Interviewer: The starting design is an antibody Fv against an ArsR family transcriptional regulator, possibly one domain of it, from a Thermoproteota archaeon.

The target sequence is MEEDKEAAEVFQALASEVRIRIVKSLKEGPKTWSELMFSLKVNPKILDESLKKLIKAGVVVKEKNKYRLTDLGDYILQIITPIAELAITVINSFLYGLTSTKKKEQSK

The starting VH and VL are VH: DVQLQQSGAELVRPGASVKLSCKASGYTSTNYLIHWVKQTPVHGLEWIGAIDIEDGVTAYSQKFKGKATKTADKSSSTAYMELRSLTSEDSAVYYCTIMDKRSTYFDYWGQGTLVTVSS VL: DIVMTQSPKSMSMSVGERVTLSCKASENIGNYLSWYQQKPEQSPKLLIYGASTRHTGVPDRFTGSGSATDFTLTLSSVQAEDLADYYCGQDLSAPYTFGAGTKLELK

A model of the two together, with the target as the first chain:
């Protein structure tokens, strides 16, 4: 039960395309607010809210005028990549199976 | 109470360069970005780019890369924009405007600088 | 780039009439839409942000509405001082883009 709450908090912290893009951008190194805003082409309010959520979750830390990944943030990024790849593989296998089934039915 | 004071009108020849200024008062540079917008009757309002006076980081619309160069003087809270190789297409009113780093809109606008390129 | 399309291009009306201006975005911009008023020889002035929030000092007769791709600015009763050009602009992402404007003229 506590493990389920902790897992939910991890997924919630990254349940946003923008937050994932921020984390991926910071993997390249620390960046200022304006570097993130301009390179990701995100609205200031969205960026500010996203950074606050990532900092609160311990994924990102602000040091002076730059943001960087924490060790937790880097670890979470390593985890989500194979999960996303597995999900895509499963979806593609399901779609391939549906296509193959339709071809069998048509040939009958 | 943020105020943006822009430099005066410019009458210039084709091929010349012009440097426009925008002095901000009543704000902390860590909270705002200075944006530049071009206005013509034909194209309306066009975003040129932005600069963060605090760290000098810039962005440009693809259309204005190579035409416009932005710099800033943090100590005077002044943003500059240089327009190069002027043509009649560059004749316009140029505005500076501010976007708060926590908001979603262009809150305060300068009075505009008219640039006229004539042969 | 996100294209902002305004309609109509212009309209003439009498004081006291109700006016509705349209702004459409080429893709979903949520509520990241602002309206600006520009009088002759003046800079643009923010009226509405967040699609529907009036900026400080903007009269109650100005109402913004819509979301996603379709937005409207309504003046419940046009006054003489409201005669201006009106622009919408998206502030979701750079490059920030504006509509071509609607000119509001007195009949």
């Amino acid at each position: 039960m506590e493990e389920d709450k902790e897992a939910a908090e991890v997924f919630q912290a990254l349940a946003s395309e923008v937050r994932i893009r921020i984390v991926k951008s910071l993997k390249e190194g620390p960046k200022t607010w304006s570097e993130l805003m301009f390179s990701l082409k995100v609205n200031p309010k969205i960026l500010d809210e996203s950074l606050k959520k990532l900092i609160k979750a311990g994924v990102v830390v602000k040091e002076k005028n730059k943001y960087r990944l924490t060790d937790l943030g880097d670890y979470i990024l390593q985890i989500i990549t194979p999960i996303a790849e597995l999900a895509i593989t499963v979806i593609n296998s399901f779609l391939y199976g549906l296509t193959s089934t339709k071809k069998k039915e048509q040939s009958k | 109470d943020v105020q943006l004071q822009q430099s005066g009108a410019e009458l210039v020849r084709p091929g010349a360069s012009v440097k426009l200024s925008c002095k901000a008062s009543g704000y902390t540079s860590t909270n705002y970005l200075i944006h530049w917008v071009k206005q013509t009757p034909v194209h309306g309002l066009e975003w040129i780019g932005a600069i963060d006076i605090e760290d000098g980081v810039t962005a440009y619309s693809q259309k204005f890369k190579g035409k416009a160069t932005k710099t800033a003087d943090k100590s005077s809270s002044t943003a500059y924009m240089e327009l190069r190789s002027l043509t009649s297409e560059d004749s316009a009113v140029y505005y500076c405007t501010i976007m708060d780093k926590r908001s979603t809109y262009f809150d305060y606008w300068g009075q505009g600088t008219l640039v006229t390129v004539s042969s | 780039d996100i294209v902002m399309t305004q309609s109509p291009k212009s309209m003439s009306m009498s004081v006291g009439e109700r006016v509705t201006l349209s702004c459409k975005a080429s893709e979903n911009i949520g509520n990241y839409l602002s309206w600006y008023q520009q009088k002759p020889e003046q800079s643009p002035k923010l009226l509405i942000y967040g699609a529907s929030t009036r900026h400080t000092g903007v009269p109650d007769r100005f109402t913004g509405s819509g979301s996603a791709t379709d937005f409207t600015l309504t003046l419940s009763s046009v006054q003489a001082e409201d005669l201006a050009d009106y622009y919408c602009g998206q502030d979701l992402s750079a490059p920030y883009t504006f509509g071509a404007g609607t000119k509001l003229e007195l009949k």

How does it sit?

Designer: Numbering each chain sequentially, VH Leu33, Ala50, Val57 and Ala59 surround the target's helical Phe38, while VH Asp52 and Asp55 hydrogen-bond to target Ser34 and Thr32. CDR-H3 and VL meet the target's Asn43 loop and the helix after it. All structures and binding effects here are computed, not measured.

Interviewer: The first step pairs VH L33F with VH M99Q. What happens?

Designer: Leu33 rests against target Trp33, Met37 and Phe38, and Met99 against target Pro44. The pair is expected to hurt. No reliable pose emerges. A ring at VH 33 may crowd its neighbours, but either edit could be responsible.

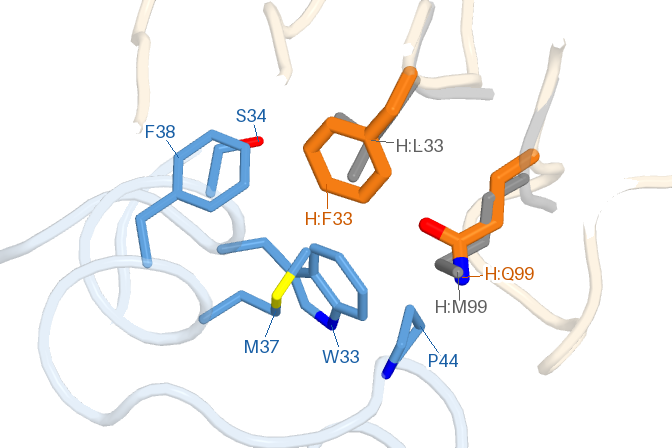
VH L33F and M99Q near target Trp33, Met37, Phe38 and Pro44, with old side chains gray, new ones orange and target residues blue. These views use one predicted model apiece and draw its polar contacts as dashes; the discussion ignores those that don't recur across predictions.

Interviewer: What about VH T104D?

Designer: Thr104 lies against target Asn43 and Lys45. Predicted affinity is essentially unchanged. Aspartate only grazes both, so the nearby lysine apparently offers no useful salt bridge. The starting design remains the working design.

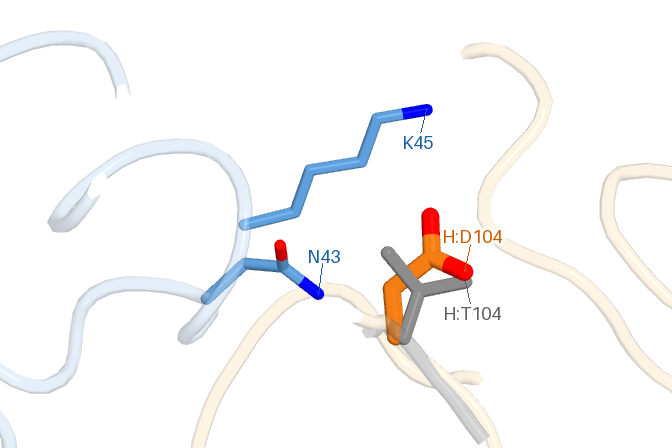
VH T104D beside target Asn43 and Lys45.

Interviewer: Next come VH D55G, VH S103G and VL L92Y.

Designer: Asp55 hydrogen-bonds to target Thr32, Ser103 skims target Asn43, Pro44 and Lys45, and Leu92 bonds backbone to backbone with Asn43. This is expected to be a weaker binder. Its pose is uncertain. Two glycines might loosen the loops, though no edit can be singled out.

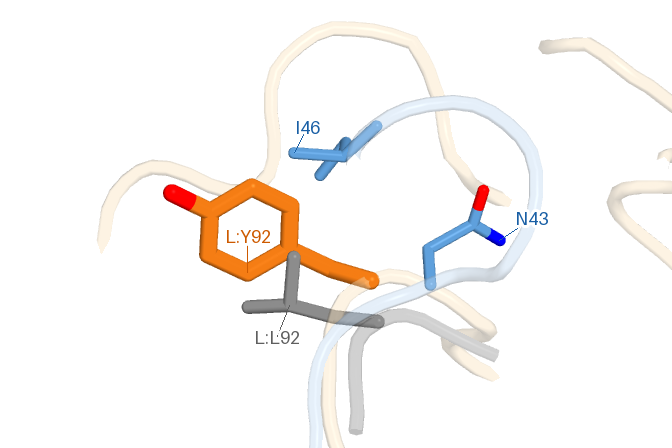
VL L92Y beside target Asn43 and Ile46.

Interviewer: And VH I51M with VL A94M?

Designer: Ile51 has no consistent target contact, and Ala94 just reaches target Lys41. The pair is expected to help, and this becomes the working design. Met51 brushes target Phe38, while Met94 settles against Met37, Phe38 and Lys41. A long, flexible, nonpolar side chain plausibly covers surface that alanine leaves open, although the two edits share the credit.

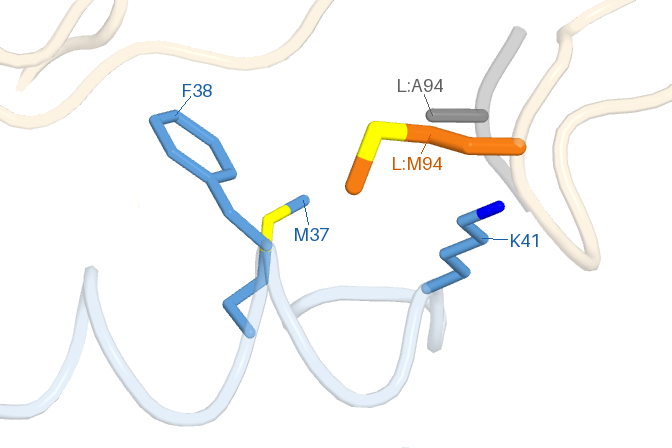
VL A94M beside target Met37, Phe38 and Lys41.

Interviewer: How do VH A59Y and D100Y fare?

Designer: Ala59 touches target Phe38, and Asp100 is at the fringe of target Pro44. Predicted affinity stays about level, so neither is kept. Tyr59 adds contact with target Lys41 and Tyr100 stays peripheral. VH Arg102 now sits near target Lys52, and repulsion between them may offset any gain.

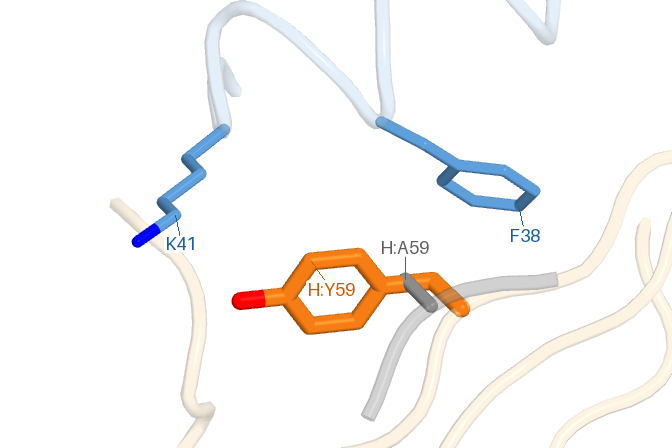
VH A59Y beside target Phe38 and Lys41.

Interviewer: Then VH M51N, D52T and D55Y, all in CDR-H2?

Designer: Met51 brushes target Phe38, Asp52 nestles against and hydrogen-bonds to target Ser34, and Asp55 bonds to target Thr32. The set is predicted to be very harmful. The complex cannot be placed with confidence. Changing both hydrogen-bonding aspartates and their neighbour may undo the loop's fit.

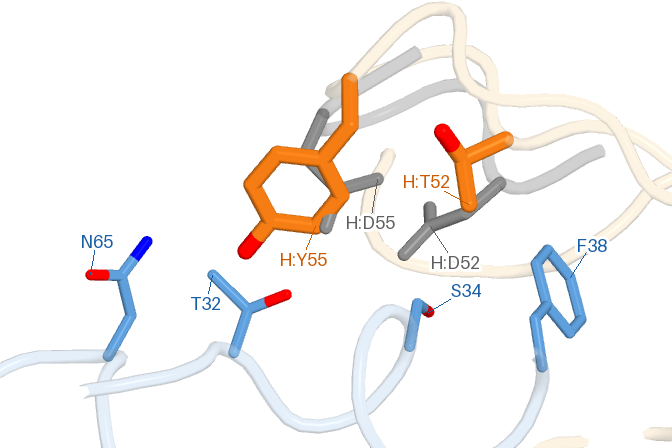
VH D55Y and D52T, laid onto the working design's pose, near target Thr32, Ser34 and Phe38.

Interviewer: What do VL D91Y and S93Y do?

Designer: Asp91 has a backbone hydrogen bond to target Asn43, and Ser93 grazes target Lys41. They are predicted to be harmless but no help, and are left behind. Tyr91 keeps the bond, as suits a main-chain interaction, and Tyr93 meets target Val42. VH Thr104 gains a bond to target Asn43 and contact with Pro44, and VL Leu92 reaches target Ile46. The added contacts leave the flat outcome unexplained.

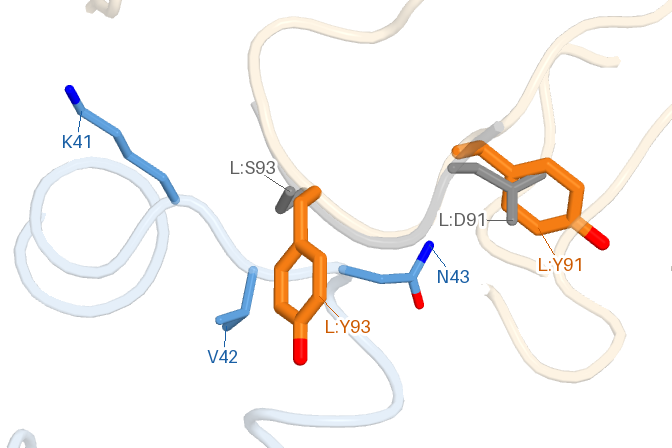
VL S93Y and D91Y beside target Lys41, Val42 and Asn43.

Interviewer: Now take VH L33Y with VL Y32I and S93I.

Designer: Leu33 contacts target Trp33, Met37 and Phe38, Tyr32 covers target Asn43 and Ile46, and Ser93 lies at the edge of target Lys41. Predicted affinity is much lower. There is no dependable pose. Both aromatic replacements at VH 33 accompany a loss, which suggests limited room, but removing the VL tyrosine could matter as much.

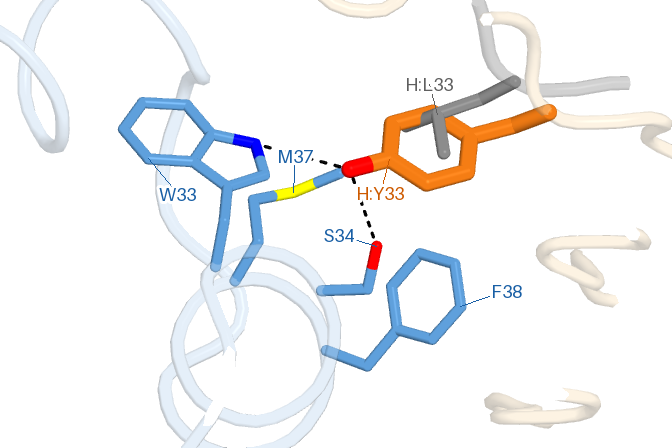
VH L33Y beside target Trp33, Ser34, Met37 and Phe38.

Interviewer: What about VL L92Y alone?

Designer: Leu92 has that main-chain bond with target Asn43. This is expected to be a much stronger binder, and it becomes the working design. Tyr92 keeps the bond, adds another backbone hydrogen bond to Asn43 and leans on target Ile46, while VL Tyr32 reaches target Lys45. The ring probably steadies the loop against Ile46. Its earlier loss may reflect the accompanying glycines, or the absence then of VH Met51 and VL Met94.

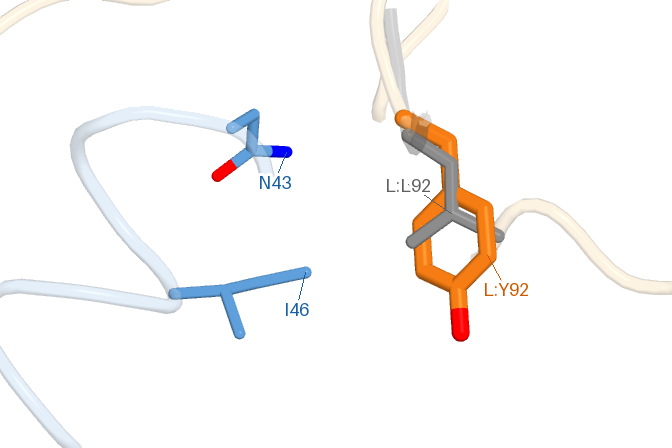
VL L92Y beside target Asn43 and Ile46.

Interviewer: And VH D100S with R102S?

Designer: Asp100 hardly reaches target Pro44, and Arg102 has no lasting contact. Predicted affinity barely moves, so the working design stands. The serines stay similarly remote, which probably explains the tolerance, although VL Tyr92 loses its backbone-to-backbone bond with target Asn43.

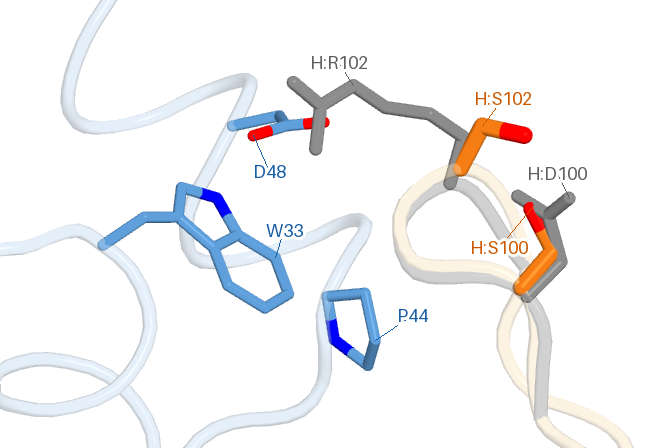
VH D100S and R102S near target Trp33, Pro44 and Asp48.

Interviewer: The next step combines VH M51I, VH R102S and VL M94A.

Designer: Met51 skims target Phe38, and Arg102 stays clear. Met94 lies against target Met37, Phe38 and Lys41, by now also bonding backbone to backbone with Lys41. The combination is expected to hurt badly. Ala94 retains only a glancing touch on Lys41, Ile51 and Ser102 make no steady contact, and VH Leu33 trades target Met37 for Trp33. Since R102S was tolerated before, the methionines probably matter, with contacts pointing to VL 94.

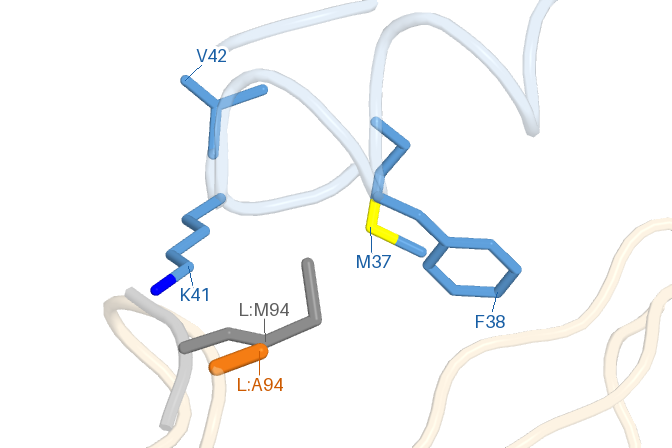
VL M94A beside target Met37, Phe38, Lys41 and Val42.

Interviewer: How about VH M99Q, S103F and D107E?

Designer: Met99 rests on target Pro44, Ser103 grazes it, and Asp107 has no regular contact. Predicted affinity is higher, and all three enter the working design. Gln99 and Phe103 meet Pro44 much as before, and Glu107 stays away, so contacts don't explain the gain. Glutamine evidently fits here, which casts more suspicion on VH L33F in the first step.

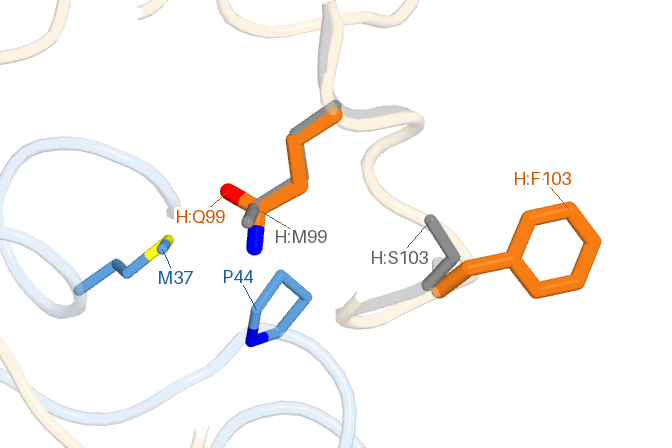
VH M99Q and S103F near target Met37 and Pro44.

Interviewer: Then VH A50V, D52E and D100L?

Designer: Ala50 touches target Phe38, Asp52 bonds to target Ser34, and Asp100 borders target Pro44. This is expected to be a far weaker binder. Each replacement keeps those contacts, but VH Asp55 loses its bond to target Thr32. Extra bulk at VH 50 or 52 may shift CDR-H2, even though glutamate preserves the charge.

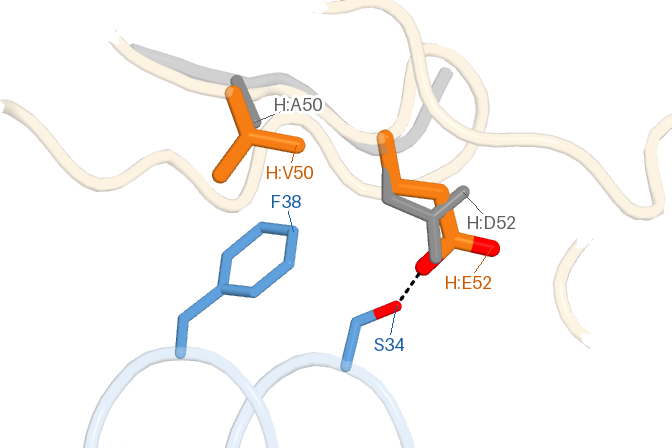
VH D52E and A50V beside target Ser34 and Phe38.

Interviewer: What follows from VH D52V, VH T104W and VL Y32L?

Designer: Asp52 bonds to target Ser34, Thr104 touches target Asn43, and Tyr32 spans target Asn43, Lys45 and Ile46. Together they are predicted to be severely harmful. Val52 touches Ser34 and Phe38 without a hydrogen bond, Trp104 moves to Lys45, and Leu32 keeps only Ile46. VH Asp55 switches from target Thr32 to Ser34, and VL Tyr92 loses a bond to Asn43. Both ends of the interface seem disturbed, so the cause stays open.

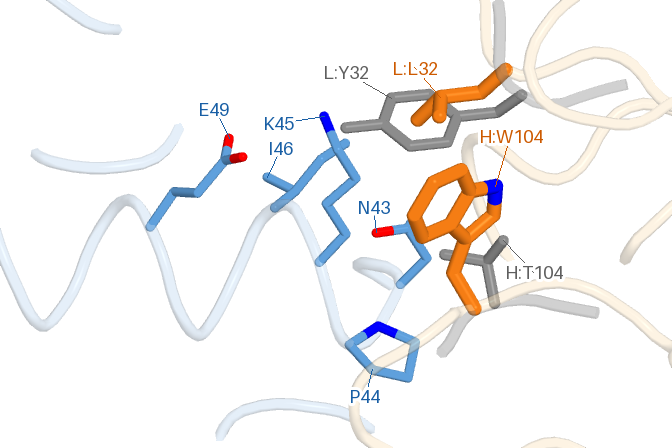
VL Y32L and VH T104W near target Asn43, Pro44, Lys45 and Ile46.

Interviewer: And VH D55N with F103W?

Designer: Asp55 bonds to target Thr32, and Phe103 skims target Pro44. The pair is expected to make little difference and is not kept. Asn55 bonds to target Ser34 instead, while Trp103 remains marginal. A similarly sized polar residue seems able to serve at VH 55 with a different partner.

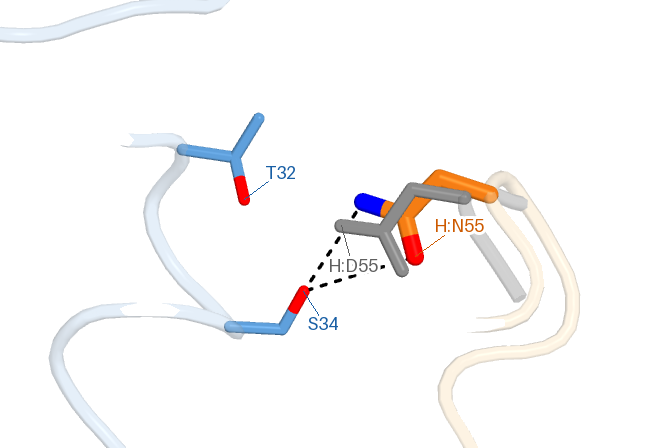
VH D55N beside target Thr32 and Ser34.

Interviewer: What does VH D52T do by itself?

Designer: Asp52 sits against target Ser34 and hydrogen-bonds to it. Predicted affinity is far lower. Yet Thr52 keeps the bond and adds contact with target Phe38, while VH Asp55 gains a bond to Ser34 and VH Leu33 touches target Trp33. A hydrogen bond alone is apparently not enough. Since designs with glutamate and valine here also lose, aspartate's short reach and charge together may be what fits.

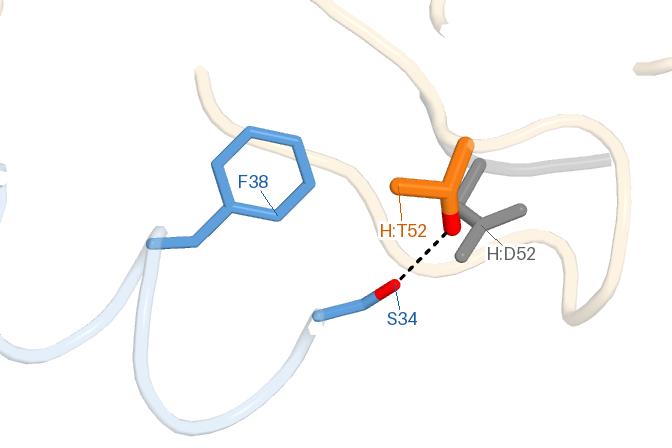
VH D52T beside target Ser34 and Phe38.

Interviewer: Which design comes out best overall?

Designer: The one carrying VH I51M, M99Q, S103F and D107E with VL L92Y and A94M. It has a confident modelled interface and is expected to be a much stronger binder than the start.

Its sequences are VH: DVQLQQSGAELVRPGASVKLSCKASGYTSTNYLIHWVKQTPVHGLEWIGAMDIEDGVTAYSQKFKGKATKTADKSSSTAYMELRSLTSEDSAVYYCTIQDKRFTYFEYWGQGTLVTVSS VL: DIVMTQSPKSMSMSVGERVTLSCKASENIGNYLSWYQQKPEQSPKLLIYGASTRHTGVPDRFTGSGSATDFTLTLSSVQAEDLADYYCGQDYSMPYTFGAGTKLELK

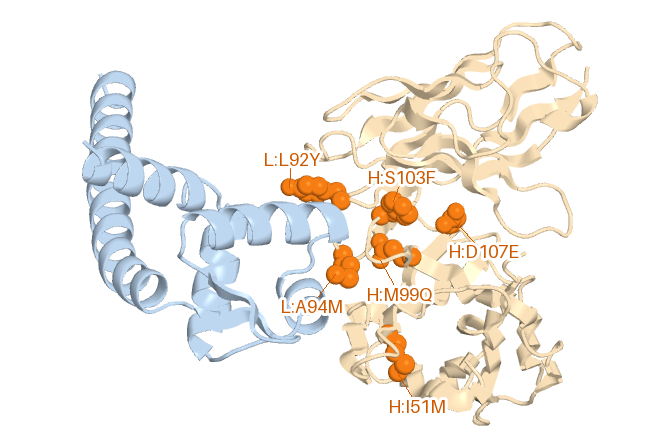
The whole final complex, with the target pale blue, the binder pale orange and side chains that differ from the start as orange spheres.

Interviewer: So what does this target want from a binder?

Designer: The predictions favor nonpolar cover for target Met37 and Phe38: leucine at VH 33, compact VH Ala50 and Val57, and methionine at VL 94, whose support comes jointly with VH Met51. They favor backbone hydrogen bonds from CDR-L3 to target Lys41 and Asn43, with tyrosines at VL 92 and probably VL 32 against target Ile46. Target Ser34 is best met by aspartate at VH 52, with aspartate or asparagine at VH 55. VH 100, 102 and 103 look more permissive.

Above all, the predictions argue against replacing VH Asp52. On the less direct evidence of combined edits, they also disfavor rings at VH 33, shrinking VL 94 and swapping VL Tyr32 for an aliphatic residue. Extra contacts alone do not reliably raise predicted affinity.